The surface that this binder covers on LptE, an LPS-assembly lipoprotein from Mergibacter septicus, spans several helices, a patch of β-strands and nearby loops. The binder is an 85-residue miniprotein built from two helices. Both the complexes and the binding outcomes described here come from computation, not measurement.

Target sequence: MKYLRSCLLLMLTISLSACGFHFENQSELAQKLQHLHLESNDPYADMTVAMRQELKRHQLLVNENQVKDSTAPILRINSVQTNSQVASVFQQGRAAETILSLTVNAVLIINNQRYPIQVKSNRVFFDNPREALAKNTEKSAISQALYQQAAQQIWLKLLTIQKQLN

Starting binder sequence: DEEDEKEKLELIDEIMEIFNILHFILQRRIRRIYEREIRRRRRRGRDDDDDERRIRLIYRDASKMLDMVYNIFLNFLEPIILSIN

Co-folded model of the target and the binder:
């Protein structure tokens, strides 16, 4: 038990540093992405909403449906593919574990050059009607986590690409 | 110089992929432990609603903690990317 307390305190300390550090590190690269246009086939899709929230968290001014500035960077979400695969079964053949997968293909268009971005998120859903919380509520929460994780990965890839361009 | 920066950024991408896989494996393992414990208690006839509810909450807290660690790790990569030359 005392090692658990020490681990929790260490993790809490790292968390506080990461949050504060995050604000300071956005100044220069975020400015170059300041007028980012977010494009998608569906502005109300879960992936688009998650990406918009992630960009706002980093204090970017996101334009989606306004007149495009031909010099502004564009993040276009090209495809969002969800997949469900059975990973294990009960003895009666009923699915016991289902892997919920999300693959997002996007492109960053900056300086008239295209930089493809692909991210993947996976979560397991255990389909046990007797032990599960309300199934729809749990599945919805897992799905939202998949989209948020994908958005975070896309953000990091945007930073990686922008760093390489400088 | 630019090759060194590119190699470091590619390493970060690889680390992101490895941690994504590890996070998935650990989430799956936590879920399997919970399901096995619930089945064990039902076989013993000790399945009162309050006991199963406590175990379910412990699983939820463990899964949420793992999500928090994953999110912290991703946020920590941001300043590392910015500091690469």

Every replacement is made in the binder. Each variant is built on and compared with the baseline, the best design so far.

Suppose E5K is present, replacing a first-helix glutamate that only grazes target K163. Would the binder be a poorer one? No, it is predicted to be a better one, and E5K enters the baseline. The lysine hydrogen-bonds to the backbone of target K163 and N166 and lies against K163 and Q164. It probably helps because its amine can donate to backbone carbonyls at the target's C-terminus, which a carboxylate cannot do.

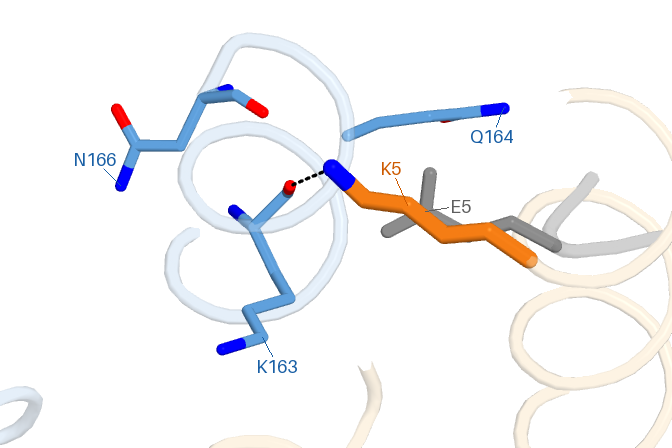
E5K is shown with target K163, Q164 and N166, with the old side chain gray, the new one orange and target residues blue. Throughout, dashed lines are the polar contacts of just the one model drawn; the text follows the consensus of the predictions, so the two can differ.

Binder K5 now holds that C-terminal backbone, while L77 in the second helix rests on target L156. Is K5R/L77W worth synthesizing, judging by predicted affinity? No, it is expected to bind far worse. R5 keeps only the bond to N166, and W77 finds no lasting contact. Arginine may fit less well, or tryptophan may be too bulky for the leucine's place, but the effects cannot be separated.

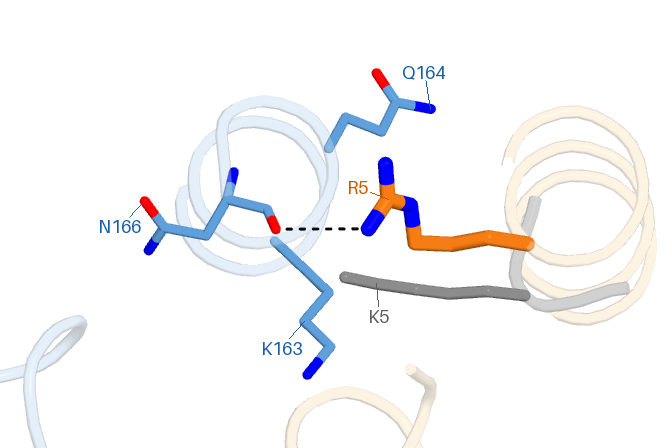
K5R is shown with target K163, Q164 and N166.

Binder R32 forms a salt bridge with target E97, and L82 touches target L29 while its backbone bonds to K163. What happens to predicted binding in R32I/L82F? It stays put, so the baseline stands. I32 loses the salt bridge, whereas F82 keeps the leucine's contacts and adds target Q26. Either both changes matter little or they offset each other.

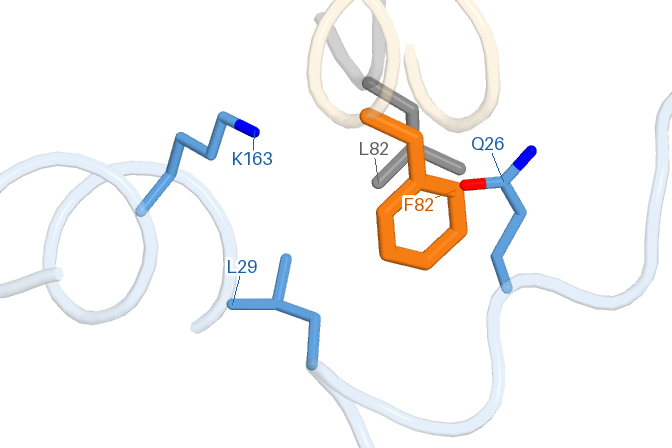
L82F is shown with target Q26, L29 and K163.

Suppose D51N is present, at a second-helix position with no stable hold on the target. Would binding suffer? No, it is predicted to be about as good as before, and D51 stays. Asparagine makes no regular contact either, so the lost charge probably matters little to the interface.

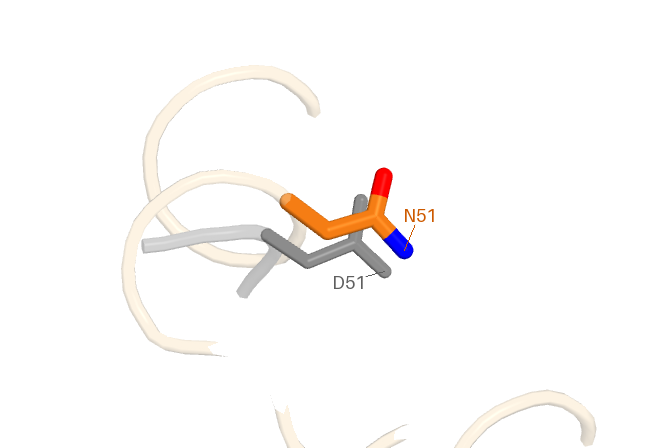
D51N is shown, with no target residue near enough to draw.

Binder R31, in the first helix, lies against target F126, hydrogen-bonds to its backbone and pairs with E138. Is R31V worth making? Yes, it is predicted to bind better, and it joins the baseline. The binder settles into a different position, with V31 against target E97 and V124. Binder Q27, R28 and Y34 gain contacts on the same strands, while the bridge from D13 to target K157 is among those lost. A compact nonpolar side chain may let the helix sit more snugly on the strands, outweighing arginine's polar bonds.

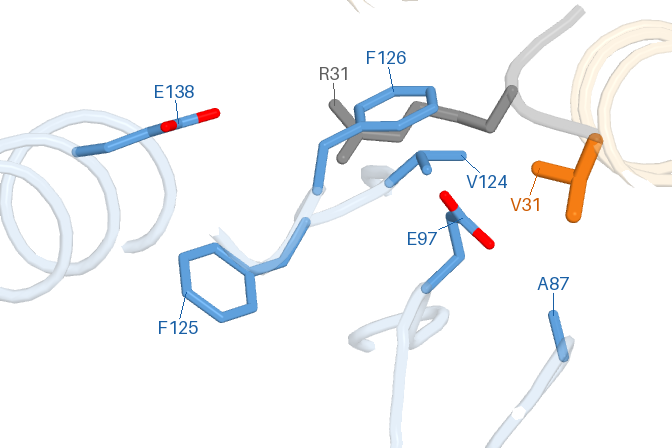
R31V is shown with target residues including E97, V124, F126 and E138.

Binder D67, in the second helix, lies against target R123 and forms a salt bridge with it. What happens to binding with D67E? It is expected to change little, and the baseline keeps D67. The binder moves and exchanges some contacts, but glutamate preserves the bridge. The long, flexible arginine can presumably reach either acid.

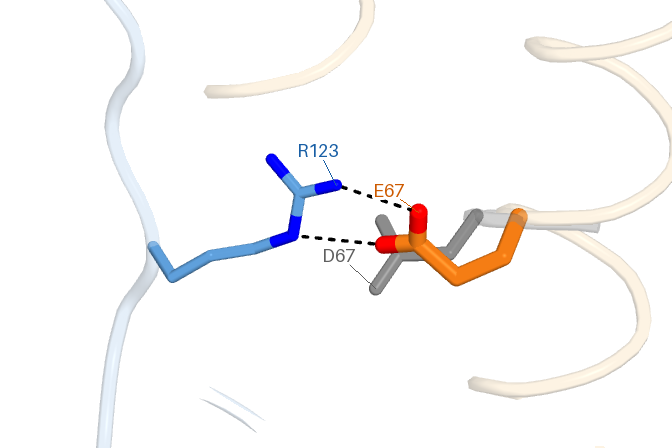
D67E is shown with target R123.

Suppose L26P/Y70F is present, where binder L26 has no consistent target partner and Y70 rests against target Q149. Would this make a poorer binder? Yes, a far poorer one by prediction, so it is dropped. F70 still meets Q149 and P26 has no partner, so the contacts do not explain the loss. Proline, which lacks a backbone NH, may disrupt the first helix, though the missing tyrosine hydroxyl could also matter.

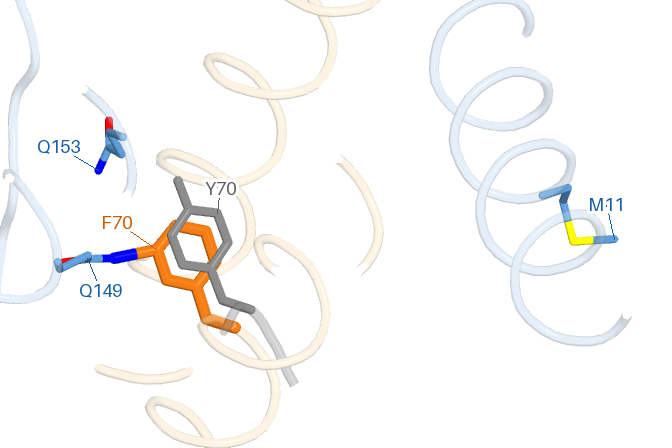
Y70F is shown with target M11, Q149 and Q153.

Is D67P, which replaces the aspartate paired with target R123, worth synthesizing? No, it is predicted to bind worse. Proline still touches R123 but cannot form the salt bridge. Since glutamate is tolerated here, the cost plausibly comes from losing the charge, straining the second helix, or both.

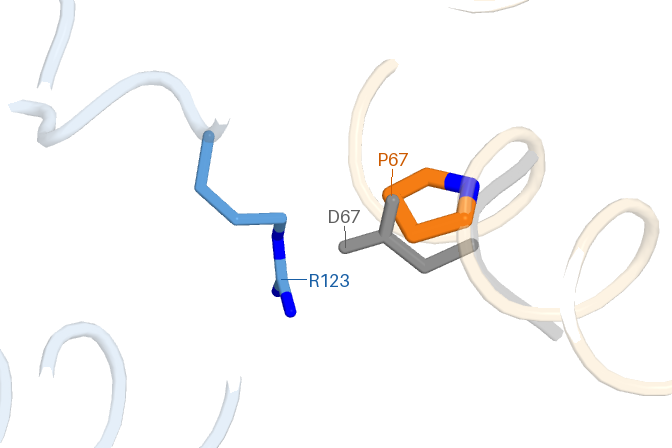
D67P is shown with target R123.

Binder F24 touches target N122, L26 has no partner, and S63 touches target F126. Binder E78 hydrogen-bonds to target H58 and W155 and lies against L159. What happens to computed binding in F24V/L26F/S63D/E78D? It falls sharply, and nothing is kept. V24 still touches N122, F26 remains unpartnered, and D63 gains a salt bridge with target R123. D78 retains only the bond to W155. Shorter side chains at 24 and 78 may fill the interface less well, but no single replacement can be blamed.

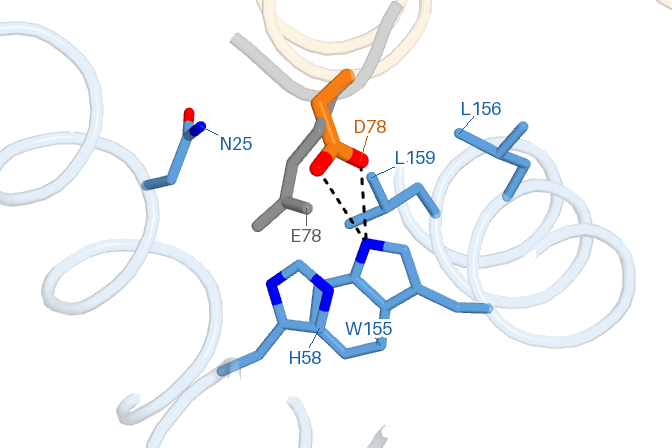
E78D is shown with target N25, H58, W155, L156 and L159.

Suppose L66V/I84V is present, where binder L66 makes no sustained target contact and I84, in the tail, bonds through its backbone to target K163. Would binding weaken? No, it is predicted to improve, and both replacements enter the baseline. V66 still has no partner and V84 keeps the backbone bond. Elsewhere, binder Y34 gains target F126 and R28 loses target I99. These small changes leave the gain unexplained.

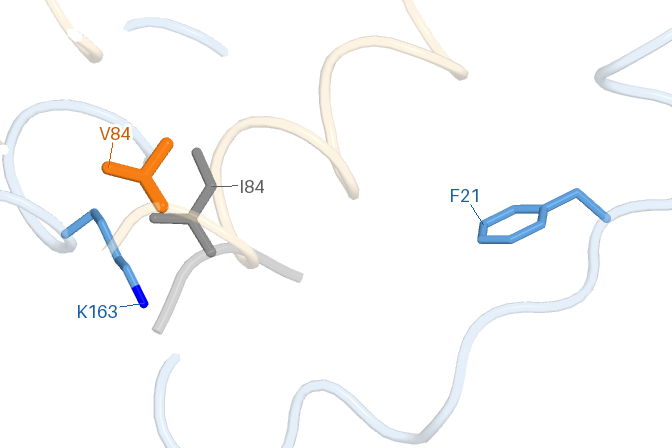
I84V is shown with target F21 and K163.

Binder Y34 rests on target F126, and E78 now bonds to target Q26 and W155 while touching L159. Binder P79 meets target F23, and I80 has no regular partner. Is Y34W/E78Q/P79A/I80L worth making? Yes, it is expected to bind better, and it becomes the baseline. W34 stays on F126, Q78 keeps W155 and L159 but loses Q26, A79 stays on F23, and L80 remains unpartnered. Binder R32, R56 and N71 gain polar links to target E97, E138 and Q152, respectively. A broader ring at 34 or a more regular helix without proline could help, but the credit belongs to the set.

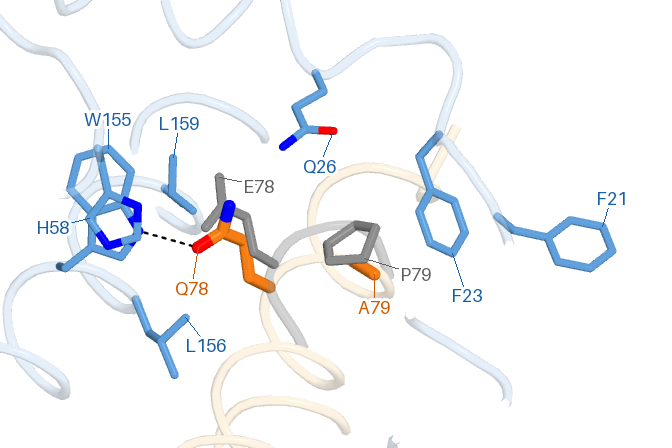
E78Q and P79A are shown with target residues including F23, Q26, W155 and L159.

What happens to binding with I58T, at a second-helix position that does not reliably touch the target? It is predicted to hold level, and I58 stays. Threonine makes no lasting contact either. A few contacts change elsewhere, but this position appears to contribute little directly.

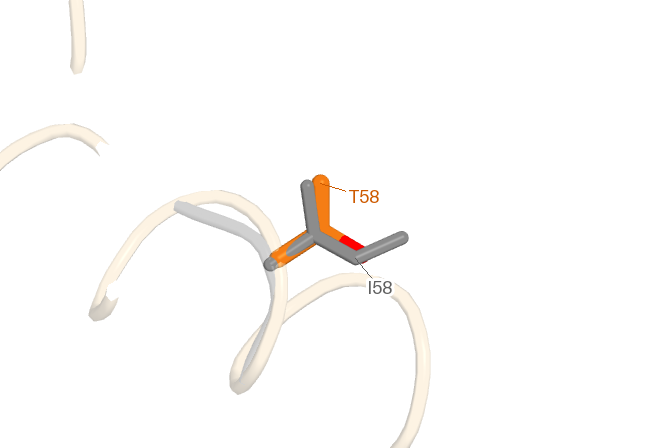
I58T is shown, with no target residue within drawing range.

Suppose D67E is introduced into the current baseline, where binder D67 still pairs with target R123. Would the binder be poorer? No, it is predicted to be about as good, and the baseline is unchanged. E67 keeps the salt bridge, again suggesting that charge matters more here than length.

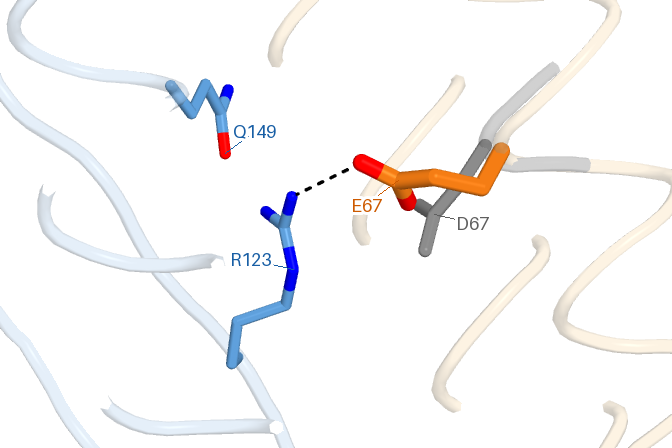
D67E is shown with target R123 and Q149.

Binder N71, in the second helix, hydrogen-bonds to target Q152. Is N71Q worth synthesizing if the goal is higher predicted affinity? Probably not, as modeled binding looks unchanged. Glutamine offers the same amide on a longer arm and makes the same bond, so the extra reach seems to add nothing.

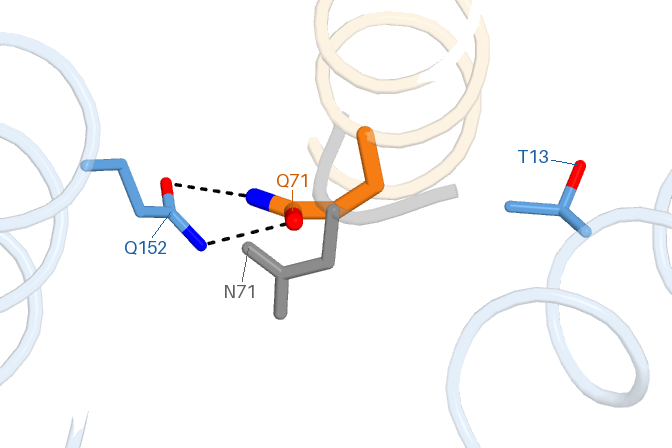
N71Q is shown with target T13 and Q152.

Binder H23, in the first helix, only brushes target R123 and Q149. What happens to binding with H23F? It is expected to go down, so histidine stays. The phenylalanine just skims Q149, and neighboring binder F24 loses its contact with R123, among other changes. A wholly nonpolar ring may suit these polar surroundings less well, although such light contacts give little evidence.

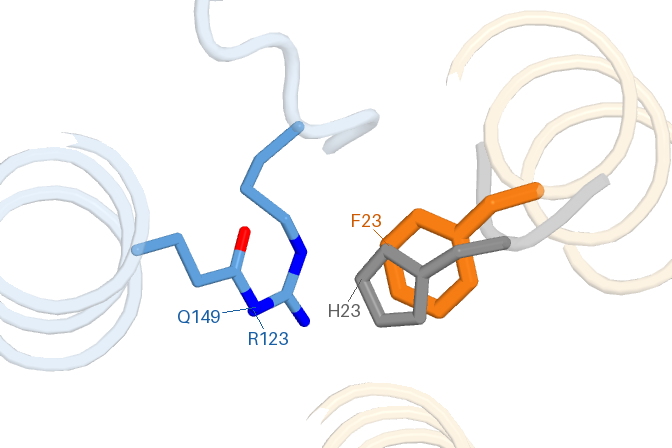
H23F is shown with target R123 and Q149.

Binder L9 sits against target T160, K163 and Q164, and F24 covers target I99, N122, R123 and V124. Binder Y70 and I72 meet target Q149 and S15, respectively. Suppose L9K/F24L/Y70Q/I72M is present: would predicted binding be poorer? Yes, far poorer, and the variant is set aside. M72 keeps S15, but K9 retains only T160, L24 merely grazes N122 and V124, and Q70 hardly reaches Q149. Binder K5 also loses its bonds to the target backbone. Looser packing at several sites together is the likely cause.

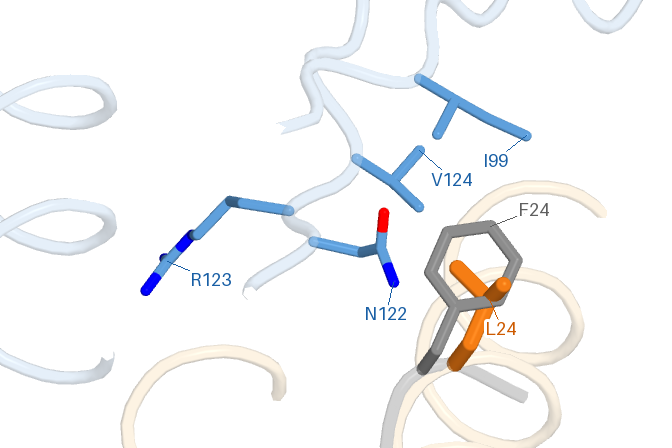
F24L is shown with target I99, N122, R123 and V124.

Binder E35 bonds to target S88 and lies against F126 and the like-charged E97, while D47, in the loop, pairs with target R130. Binder Y70 meets target Q149, and F73 brushes target S15. Is E35M/D47Y/Y70L/F73L worth making? No, it is predicted to bind much worse. M35 touches A96, E97 and F126 but loses the S88 bond, and Y47 gives up the salt bridge. L70 keeps Q149, while L73 loses touch. The binder also shifts, breaking K5's bonds to target K163 and N166. These losses may together outweigh any relief from repulsion near E97.

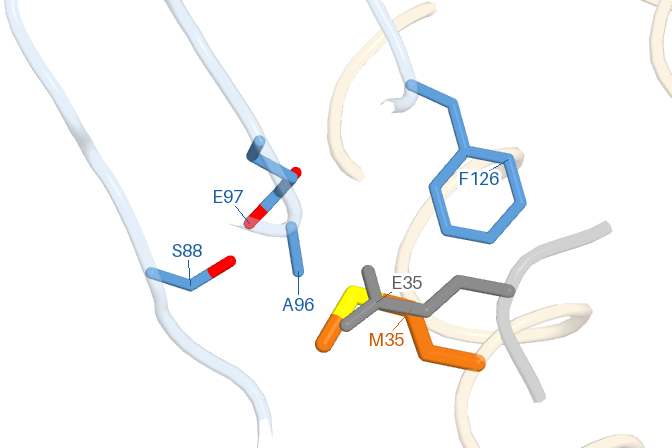
E35M is shown with target S88, A96, E97 and F126.

Binder F24 covers the target strands at I99 and N122 through V124, and R56 touches target A134 while pairing with E131 and E138. Binder Q78 bonds to target W155 and touches L159, and A79 meets target F23. What happens to predicted binding in F24A/R56N/Q78K/A79R? It drops steeply, so the baseline stands. A24 hardly reaches N122 and V124, and N56 loses the salt bridges, only brushing N128. K78 lies against L156 and L159 without the W155 bond, and R79 moves to target F21. The combined loss of aromatic packing and polar bonds probably explains the fall.

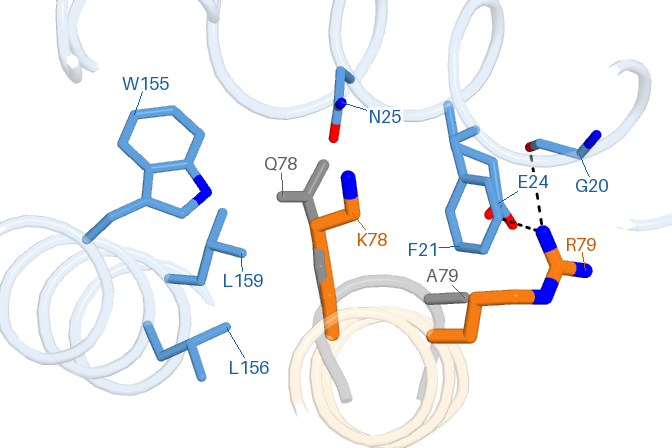
Q78K and A79R are shown with target residues including F21, W155, L156 and L159.

The best design overall carries E5K/R31V/Y34W/L66V/E78Q/P79A/I80L/I84V. Its modeled interface is confident, and it is predicted to bind far better than the starting design.

Final binder sequence: DEEDKKEKLELIDEIMEIFNILHFILQRRIVRIWEREIRRRRRRGRDDDDDERRIRLIYRDASKMVDMVYNIFLNFLQALILSVN

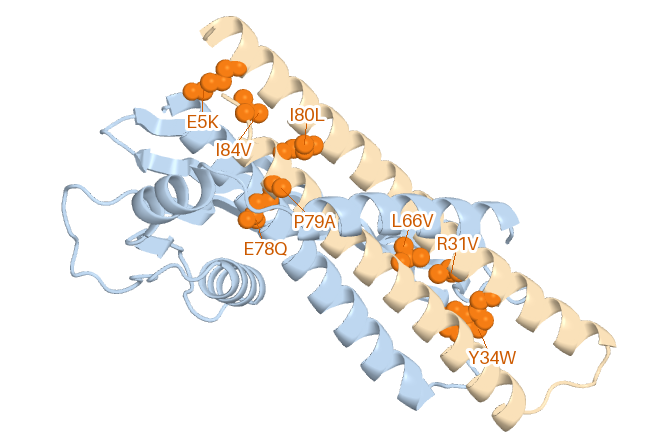
The whole final complex is shown with the target pale blue, the binder pale orange and the side chains that differ from the start as orange spheres.

For this target, the predictions favor nonpolar packing on the strands and the C-terminal helix, with polar bonds around it. The clearest evidence, from single replacements, supports lysine at binder position 5 for the target's terminal backbone and a compact valine at 31 beside target V124. It also supports an acid of either length at 67 for target R123, and histidine over phenylalanine at 23.

Combined variants and the modeled contacts suggest keeping phenylalanine at binder position 24 over the target strands, an aromatic ring at 34 on target F126, and tyrosine at 70 against target Q149. They also favor leucines at binder positions 9 and 77 along the target's C-terminal helix, and a glutamine or glutamate at 78 that reaches both target W155 and L159. Binder D47 and R56 supply opposite charges for target R130 and for E131 and E138. The predictions argue against putting proline into the helices, shrinking F24, or giving up several polar links at once, and the replacements tried at 51, 58 and 71 offer no expected gain.